A leucine lies exposed on a strand of the target, with a glutamate two places before it and an alanine just after. It marks the site studied here, on a thiamine pyrophosphate enzyme TPP-binding domain-containing protein from Bacillaceae. The binder is a 119-residue nanobody. Every structure and binding effect described here is computed, and none is measured.

The target sequence: MMSRMDALKVLYTYTENIPVISSCGNTSREWASLGRRDNHLYMVDTMGLTPSVAIGVSLAIEDSGFKKCIGIEGDGGVLMNPNSLASASYLQPEKWLLIVFDNGCFGSTGGQTSFASKIDIAGVARGFQLETLAVDNLEDFEKAVVTGLEAEGPFVIHAKINQENHKATFINDDPAVLAYKFSSFIEGEK

The starting nanobody: QVQLQESGGGLVQAGGSLRLSCAASGYSSSTDFVAWYRQAPGKEREFVAAIMMRGKLSYADSVKGRFTISRDNAKNTVYLQMNSLKPEDTAVYYCAAWDTSGRSSKAYWGQGTQVTVSS

Predicted starting complex, target first:
Amino acid sequence: MMSRMDALKVLYTYTENIPVISSCGNTSREWASLGRRDNHLYMVDTMGLTPSVAIGVSLAIEDSGFKKCIGIEGDGGVLMNPNSLASASYLQPEKWLLIVFDNGCFGSTGGQTSFASKIDIAGVARGFQLETLAVDNLEDFEKAVVTGLEAEGPFVIHAKINQENHKATFINDDPAVLAYKFSSFIEGEK
Amino acid sequence: QVQLQESGGGLVQAGGSLRLSCAASGYSSSTDFVAWYRQAPGKEREFVAAIMMRGKLSYADSVKGRFTISRDNAKNTVYLQMNSLKPEDTAVYYCAAWDTSGRSSKAYWGQGTQVTVSS
């Protein structure tokens, strides 16, 4: 079963000029460790908001040259705020791609593993009428990414990962500066 | 076990048309996601077109307006009508079906069919 970092390395090669919103914690740290980009917004404090922020960006770029906005969220973040999926279903943002990394536990190993074994995240997303591909290996993940970047959204990729964490530097940036850089990039495309 | 068999590839001059077929066998349940991909020599495999949930059609920008994907459920066959072909459309074309009925989506791939567009 693939690691989150290996999946992120694959995604990184496709996202040089694509807006990406990554959820706080280890996901943002690992994503940022591959190289900071102004078109990538690293959320720092709040779980569960990444899908909704990506909806907003997807709507804001509808008439732009950007083909997609990608949200990167964990299984815990989706389960914390599943109404974001209802918003995606209602609004039908064509440029919205959500990638959910599911390691079967909240944040680490230590006795929290029971949630993932009992909840079908892809089934939840499909229940909200969202086109969803669920993958558990790196080859199928790359194929799903290629598909999701070109197919009309809303689109969800549910990626099952192992529990490995890559050691990455803490994000110490001022969140307002991160948001400003991201907004400036999006607006510069016009 | 599901098997996909592409046909209809060949050599055609620029501006011409081809129709690719993808026949499925060994599969009795419906799939909600069928797609065509292509791969040119030395390049990565790329998305071409898909029939998605509830019959929604999606196309890569490079083929939009020139290619049409369709399905004949009675024949269990998916088609790709390719019009106004260009030399850059030269590739091996693969059909895929994603079985999304389980917790993991299972992708089934054809062997591919060569399309060559001469200038």

Numbering runs sequentially along each chain, with no antibody scheme, which makes that leucine the target's Leu133. Each candidate is made from the running best and compared with it.

Is threonine in place of Met52, in the binder's CDR2 loop, worth pursuing? Yes, it is predicted to bind better, and it becomes the running best. Methionine lies against the target's Glu131 and Phe155, while the shorter threonine touches only Glu131. Elsewhere, binder Tyr37 moves its hydrogen bond from target Thr147 to Glu150. Since threonine adds no contact itself, the gain may come from how the rest of the interface settles.

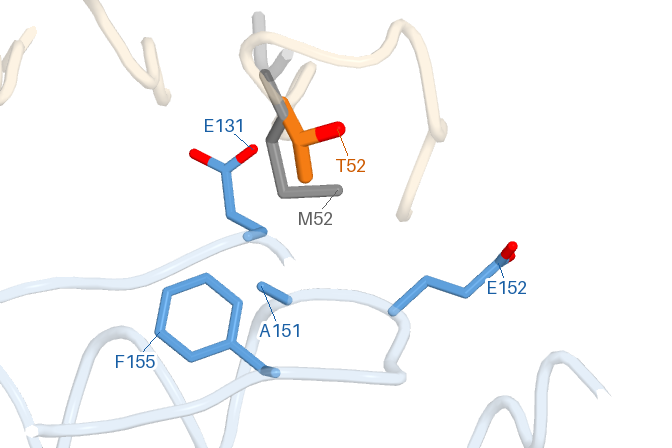
Threonine (orange) in place of Met52 (gray), with target Glu131, Ala151, Glu152 and Phe155 in blue. Throughout, dashed lines are the polar contacts of just the one model drawn; the discussion ignores those that don't recur across predictions.

Tyrosine in place of Met53: keep or toss? Toss, as predicted binding worsens greatly. The backbone of this CDR2 methionine hydrogen-bonds to target Glu131, whereas tyrosine finds no lasting contact, and binder Tyr37 loses its hold on target Glu150. The rigid ring probably disturbs the placement of the loop's backbone.

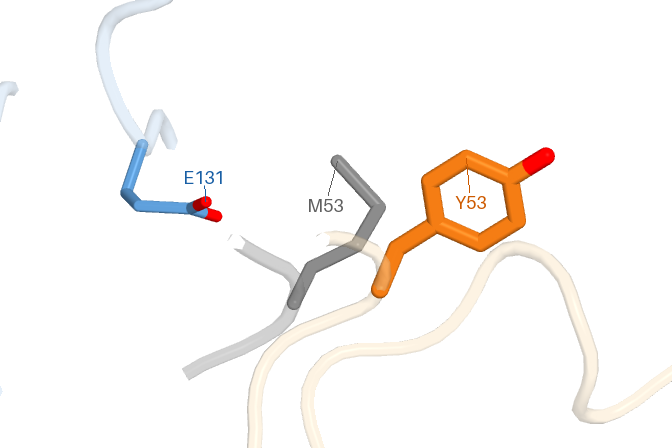
Tyrosine in place of Met53, beside target Glu131.

What does isoleucine in place of Ser105, in CDR3, do to complex formation? The complex is predicted to be strongly disfavoured. Serine nestles against target Leu133 and Ala134 and makes two hydrogen bonds to the Ala134 backbone, one through its own backbone. Isoleucine touches target Ala134, Val135, Asp136 and Lys160, but both bonds vanish and the binder shifts. A greasy, branched side chain seems unable to sit so close to the strand.

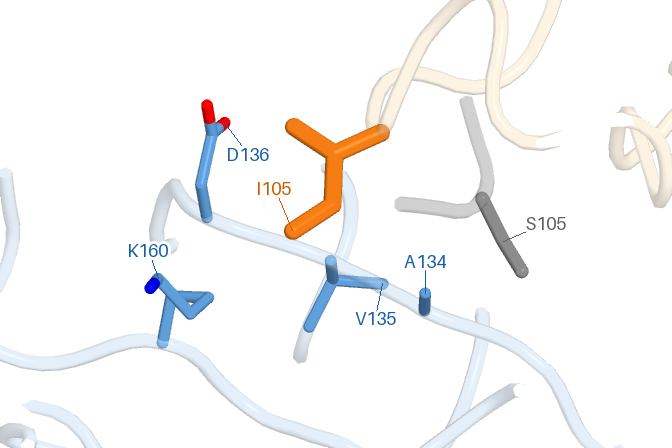
Isoleucine in place of Ser105, with the old binder laid onto the new pose near target Ala134, Val135, Asp136 and Lys160.

Would the nanobody bind better or worse with lysine in place of Phe33, in CDR1? Worse, the prediction says. Phenylalanine rests on target Thr147 and Ala151. Lysine keeps both contacts, adding a hydrogen bond to the Thr147 backbone and a salt bridge to target Glu150. The contacts alone do not explain the loss, though stripping water from a charged group may cost more than those bonds repay.

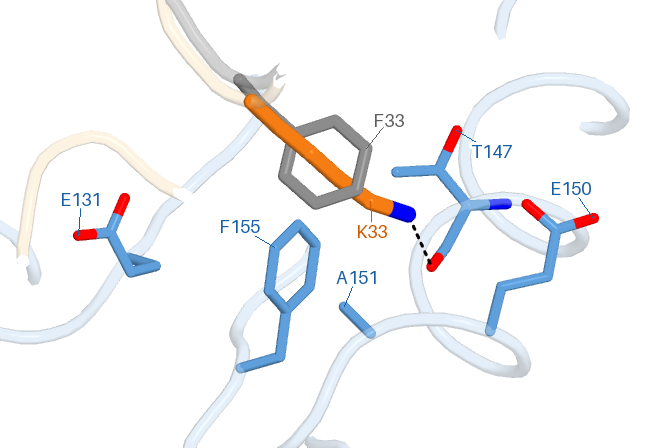
Lysine in place of Phe33, among target Glu131, Thr147, Glu150, Ala151 and Phe155.

Do tyrosine in place of Met53 and valine in place of Ser105 leave binding better or worse than in the running best? Far worse, as modelled. Tyrosine reaches target Arg126 and valine touches target Ala134 and Asp136, but the binder moves, and the old residues' hydrogen bonds to Glu131 and Ala134 are gone. The blame cannot be divided, although both losses echo the earlier single swaps.

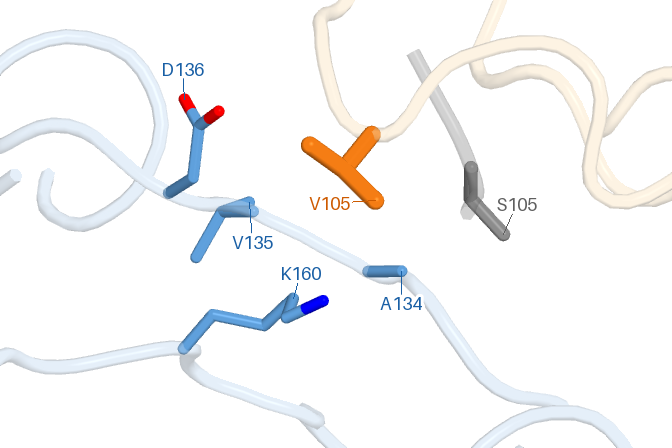
Valine in place of Ser105, with the old binder laid onto the new pose near target Ala134, Val135, Asp136 and Lys160.

With tryptophan in place of Ser105 and glutamine in place of Ala107, is the effect on affinity positive, negative or null? The computed effect is strongly negative. Tryptophan spreads over target Ala122, Arg126 and Ala134, and glutamine leans on target Lys143, which alanine only grazes. Serine's two bonds to Ala134 are missing again, making them the likely cause, though this candidate cannot separate the swaps.

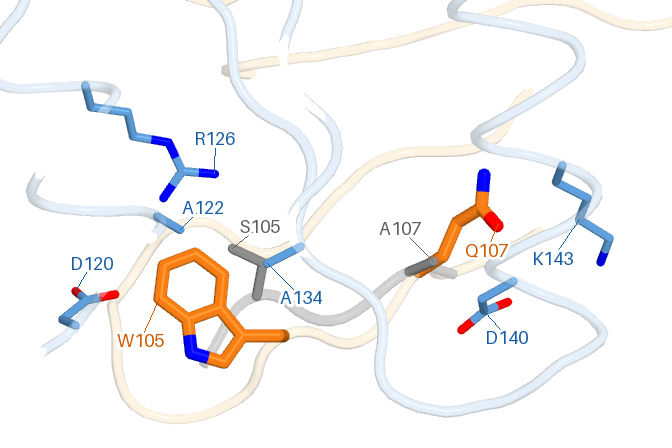
Tryptophan in place of Ser105 and glutamine in place of Ala107, near target Ala122, Arg126, Ala134 and Lys143.

Is a candidate with valine in place of Trp98 and glutamine in place of Thr100 worth pursuing? No, it is expected to bind far worse. In CDR3, tryptophan covers target Leu133, Val135, Lys143 and Ala144 and hydrogen-bonds to Thr147, while threonine only brushes the target. The candidate cannot be placed reliably on the target, so its contacts are unknown. Losing the broad ring is the natural suspect, but two things change at once.

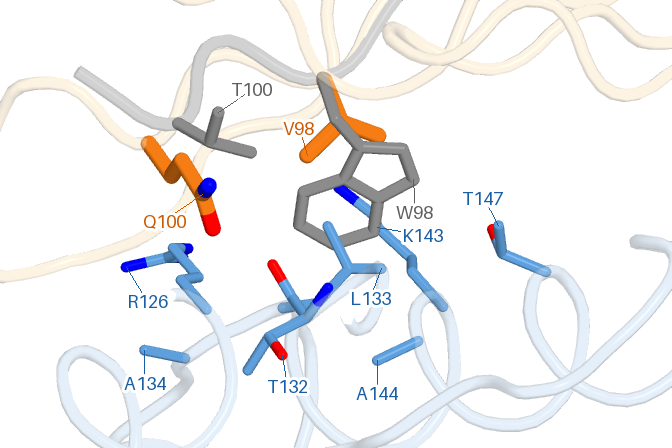
Valine in place of Trp98 and glutamine in place of Thr100, laid onto the earlier pose near target Arg126, Leu133, Lys143 and Thr147.

Phenylalanine in place of Thr52, with tryptophan in place of Met53: keep or toss? Toss, because modelled binding falls sharply. Phenylalanine adds target Ala151 and Phe155 to threonine's contact with Glu131, and tryptophan lies against target Arg126 and Glu131. Yet position 53 loses its backbone hydrogen bond, and binder Tyr37 lets go of target Glu150. Two large rings may crowd the loop out of its bonding geometry.

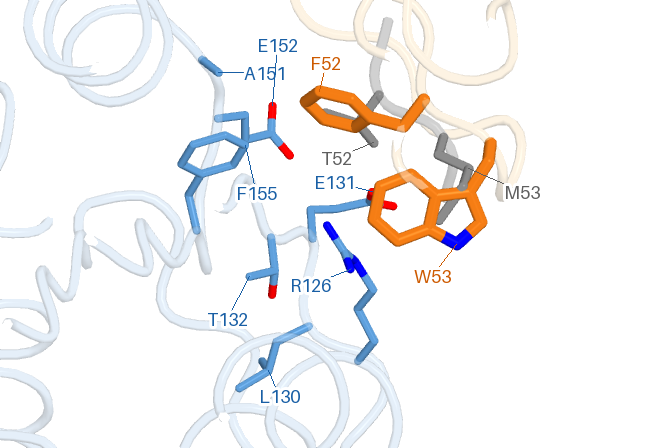
Phenylalanine in place of Thr52 and tryptophan in place of Met53, near target Arg126, Glu131, Ala151 and Phe155.

What would you predict for complex formation with proline in place of Arg103? It is predicted to be about the same, so the running best stands. This CDR3 arginine forms a salt bridge with target Asp120, while proline makes a backbone hydrogen bond to target Lys160. One interaction may offset the other, or neither may be worth much.

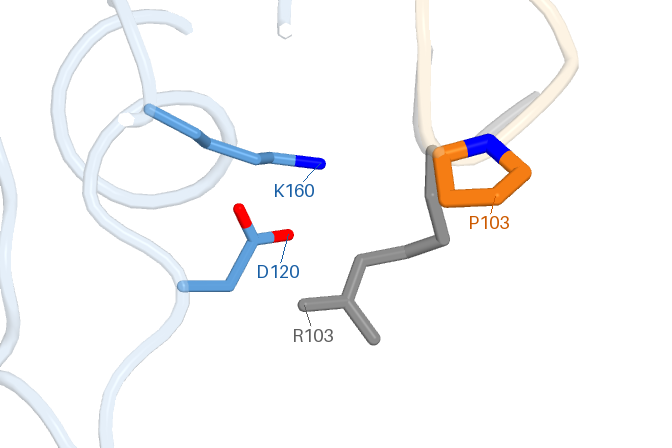
Proline in place of Arg103, with target Asp120 and Lys160.

Would binding be better or worse with tyrosine in place of Ser104? Better, by prediction, and the swap is carried forward. Serine offers a hydrogen bond to target Asp136. Tyrosine gives that up to lie across target Ala134, Val135, Asp136 and Lys160. There appears to be room here for a ring to cover more surface while its neighbour, binder Ser105, stays bonded to the strand.

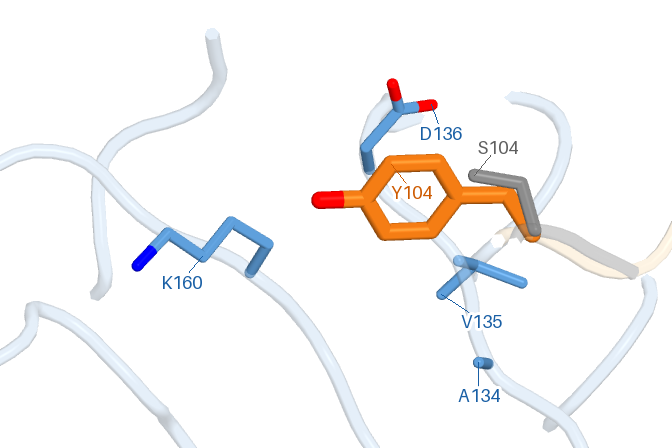
Tyrosine in place of Ser104, with target Ala134, Val135, Asp136 and Lys160.

Can you tell whether isoleucine in place of Phe33 and leucine in place of Ala107 leave binding better or worse? Better, as computed, and both join the running best. Phenylalanine by now touches target Glu131, Leu133 and Phe155, and isoleucine keeps these while adding Thr147. Leucine settles against target Lys143, which alanine scarcely reaches. Both plausibly improve nonpolar packing, since even lysine has a hydrocarbon stem, but neither can take the credit alone.

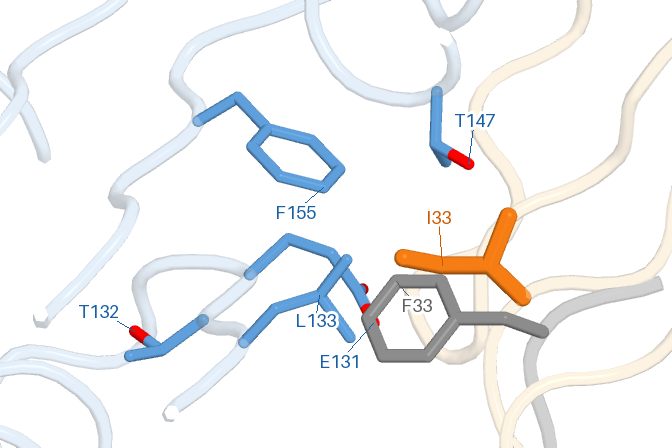
Isoleucine in place of Phe33, among target Glu131, Leu133, Thr147 and Phe155.

Is the effect on affinity of proline in place of Arg103, with arginine in place of Tyr104, positive, negative or null? Roughly null in the prediction, and neither swap is kept. Proline gives up the salt bridge to target Asp120. The new arginine retains much of tyrosine's packing and pairs with target Asp136, but it also brings positive charge close to target Lys160. The gains and losses may simply cancel.

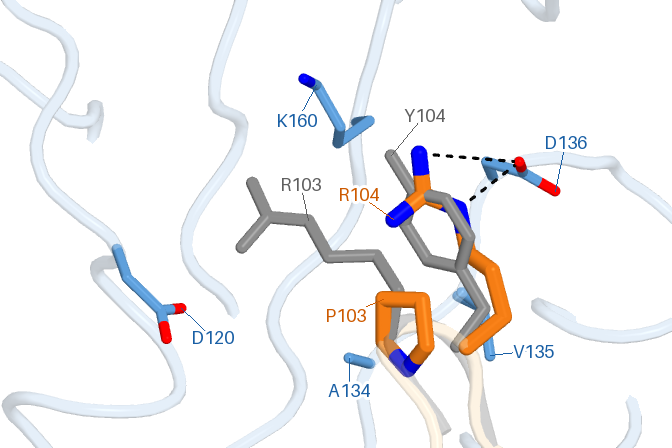
Arginine in place of Tyr104 and proline in place of Arg103, near target Asp120, Ala134, Asp136 and Lys160.

Is valine in place of Trp98 worth pursuing on its own? No, predicted binding is far worse. Tryptophan here spans target Leu133, Lys143, Ala144 and Thr147, with a hydrogen bond to the last, while valine reaches only Leu133. With the swap isolated, it seems that the large ring bridges the target's strand and helix in a way a small hydrophobic group cannot.

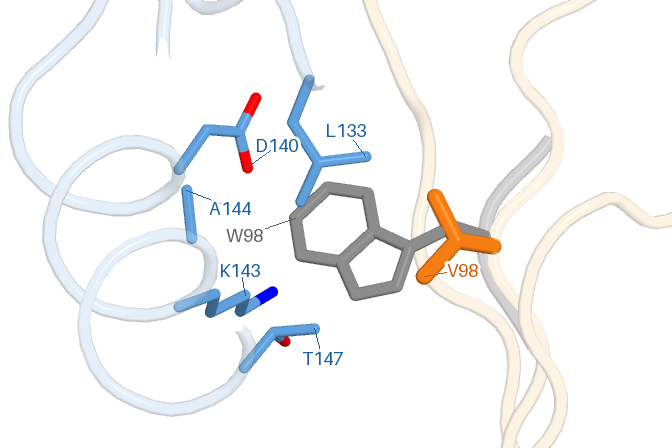
Valine in place of Trp98, facing target Leu133, Lys143, Ala144 and Thr147.

Lysine in place of Arg54, with threonine in place of Arg103: keep or toss? Either would do, as expected binding hardly moves, and the running best stays. Lysine still hydrogen-bonds to target Gln129 but lacks arginine's contact with Leu130 and salt bridge to Glu131. Threonine loses the bridge to target Asp120. These charge pairs apparently add little, perhaps because water competes for them.

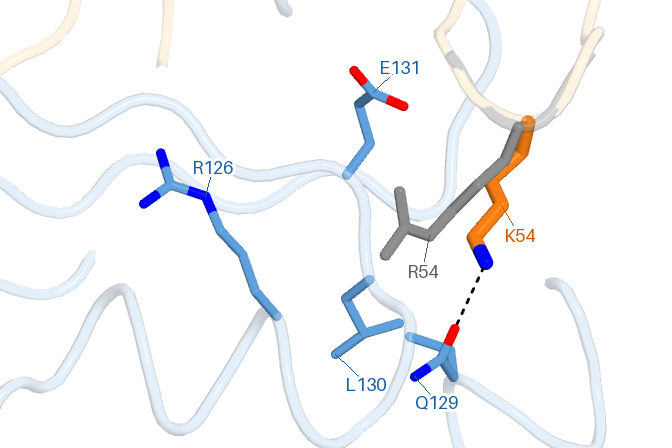
Lysine in place of Arg54, beside target Arg126, Gln129, Leu130 and Glu131.

What happens to complex formation with glutamine in place of Arg103? It is predicted to be essentially unaffected, and arginine stays. Glutamine drops the salt bridge to target Asp120 and merely skims target Ala134. With almost nothing gained in exchange, the simplest reading is that the bridge contributes little.

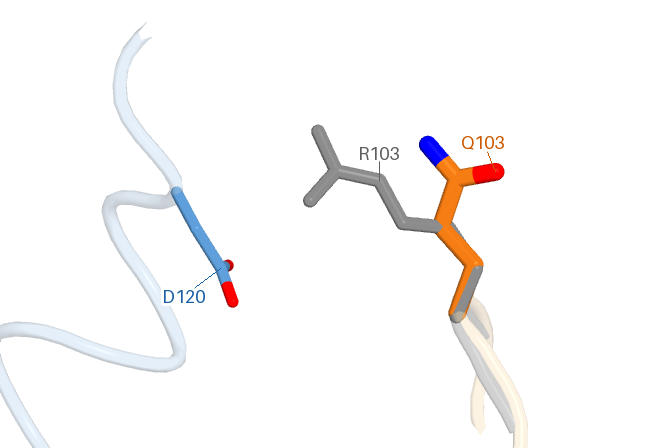
Glutamine in place of Arg103, near target Asp120.

The best design overall carries isoleucine in place of Phe33, threonine in place of Met52, tyrosine in place of Ser104 and leucine in place of Ala107. It is predicted to bind far better than the start, with a confidently modelled interface.

Its sequence: QVQLQESGGGLVQAGGSLRLSCAASGYSSSTDIVAWYRQAPGKEREFVAAITMRGKLSYADSVKGRFTISRDNAKNTVYLQMNSLKPEDTAVYYCAAWDTSGRYSKLYWGQGTQVTVSS

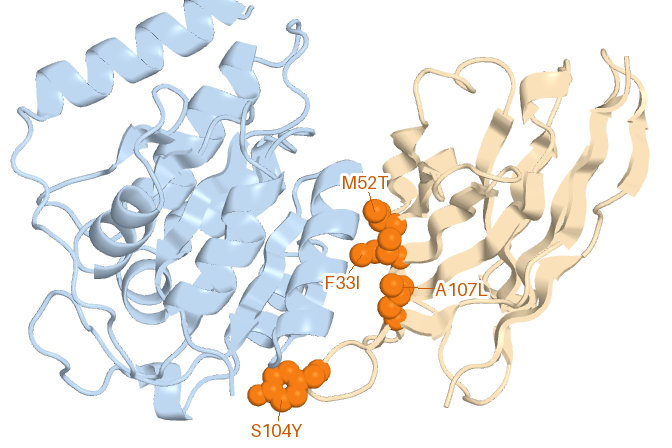
The whole final complex, with the target pale blue, the binder pale orange and the side chains that differ from the start as orange spheres.

So what does this target want from a binder? The predictions favour tryptophan at binder position 98, reaching from target Leu133 to the helix bearing Thr147, and a small serine at 105, bonded to the backbone of target Ala134. They also favour keeping methionine at 53, whose backbone holds target Glu131. Around these, they prefer a compact threonine at 52, a broad side chain such as tyrosine at 104, and aliphatic residues at 33 and 107, which are tested only as a pair. Binder position 103 is tolerant, and 54 appears to accept lysine.

The predictions argue against aromatic rings at 53, larger hydrophobic residues at 105, lysine at 33 and shrinking 98 to valine. On this surface, added packing tends to help modelled binding only when the backbone hydrogen bonds survive.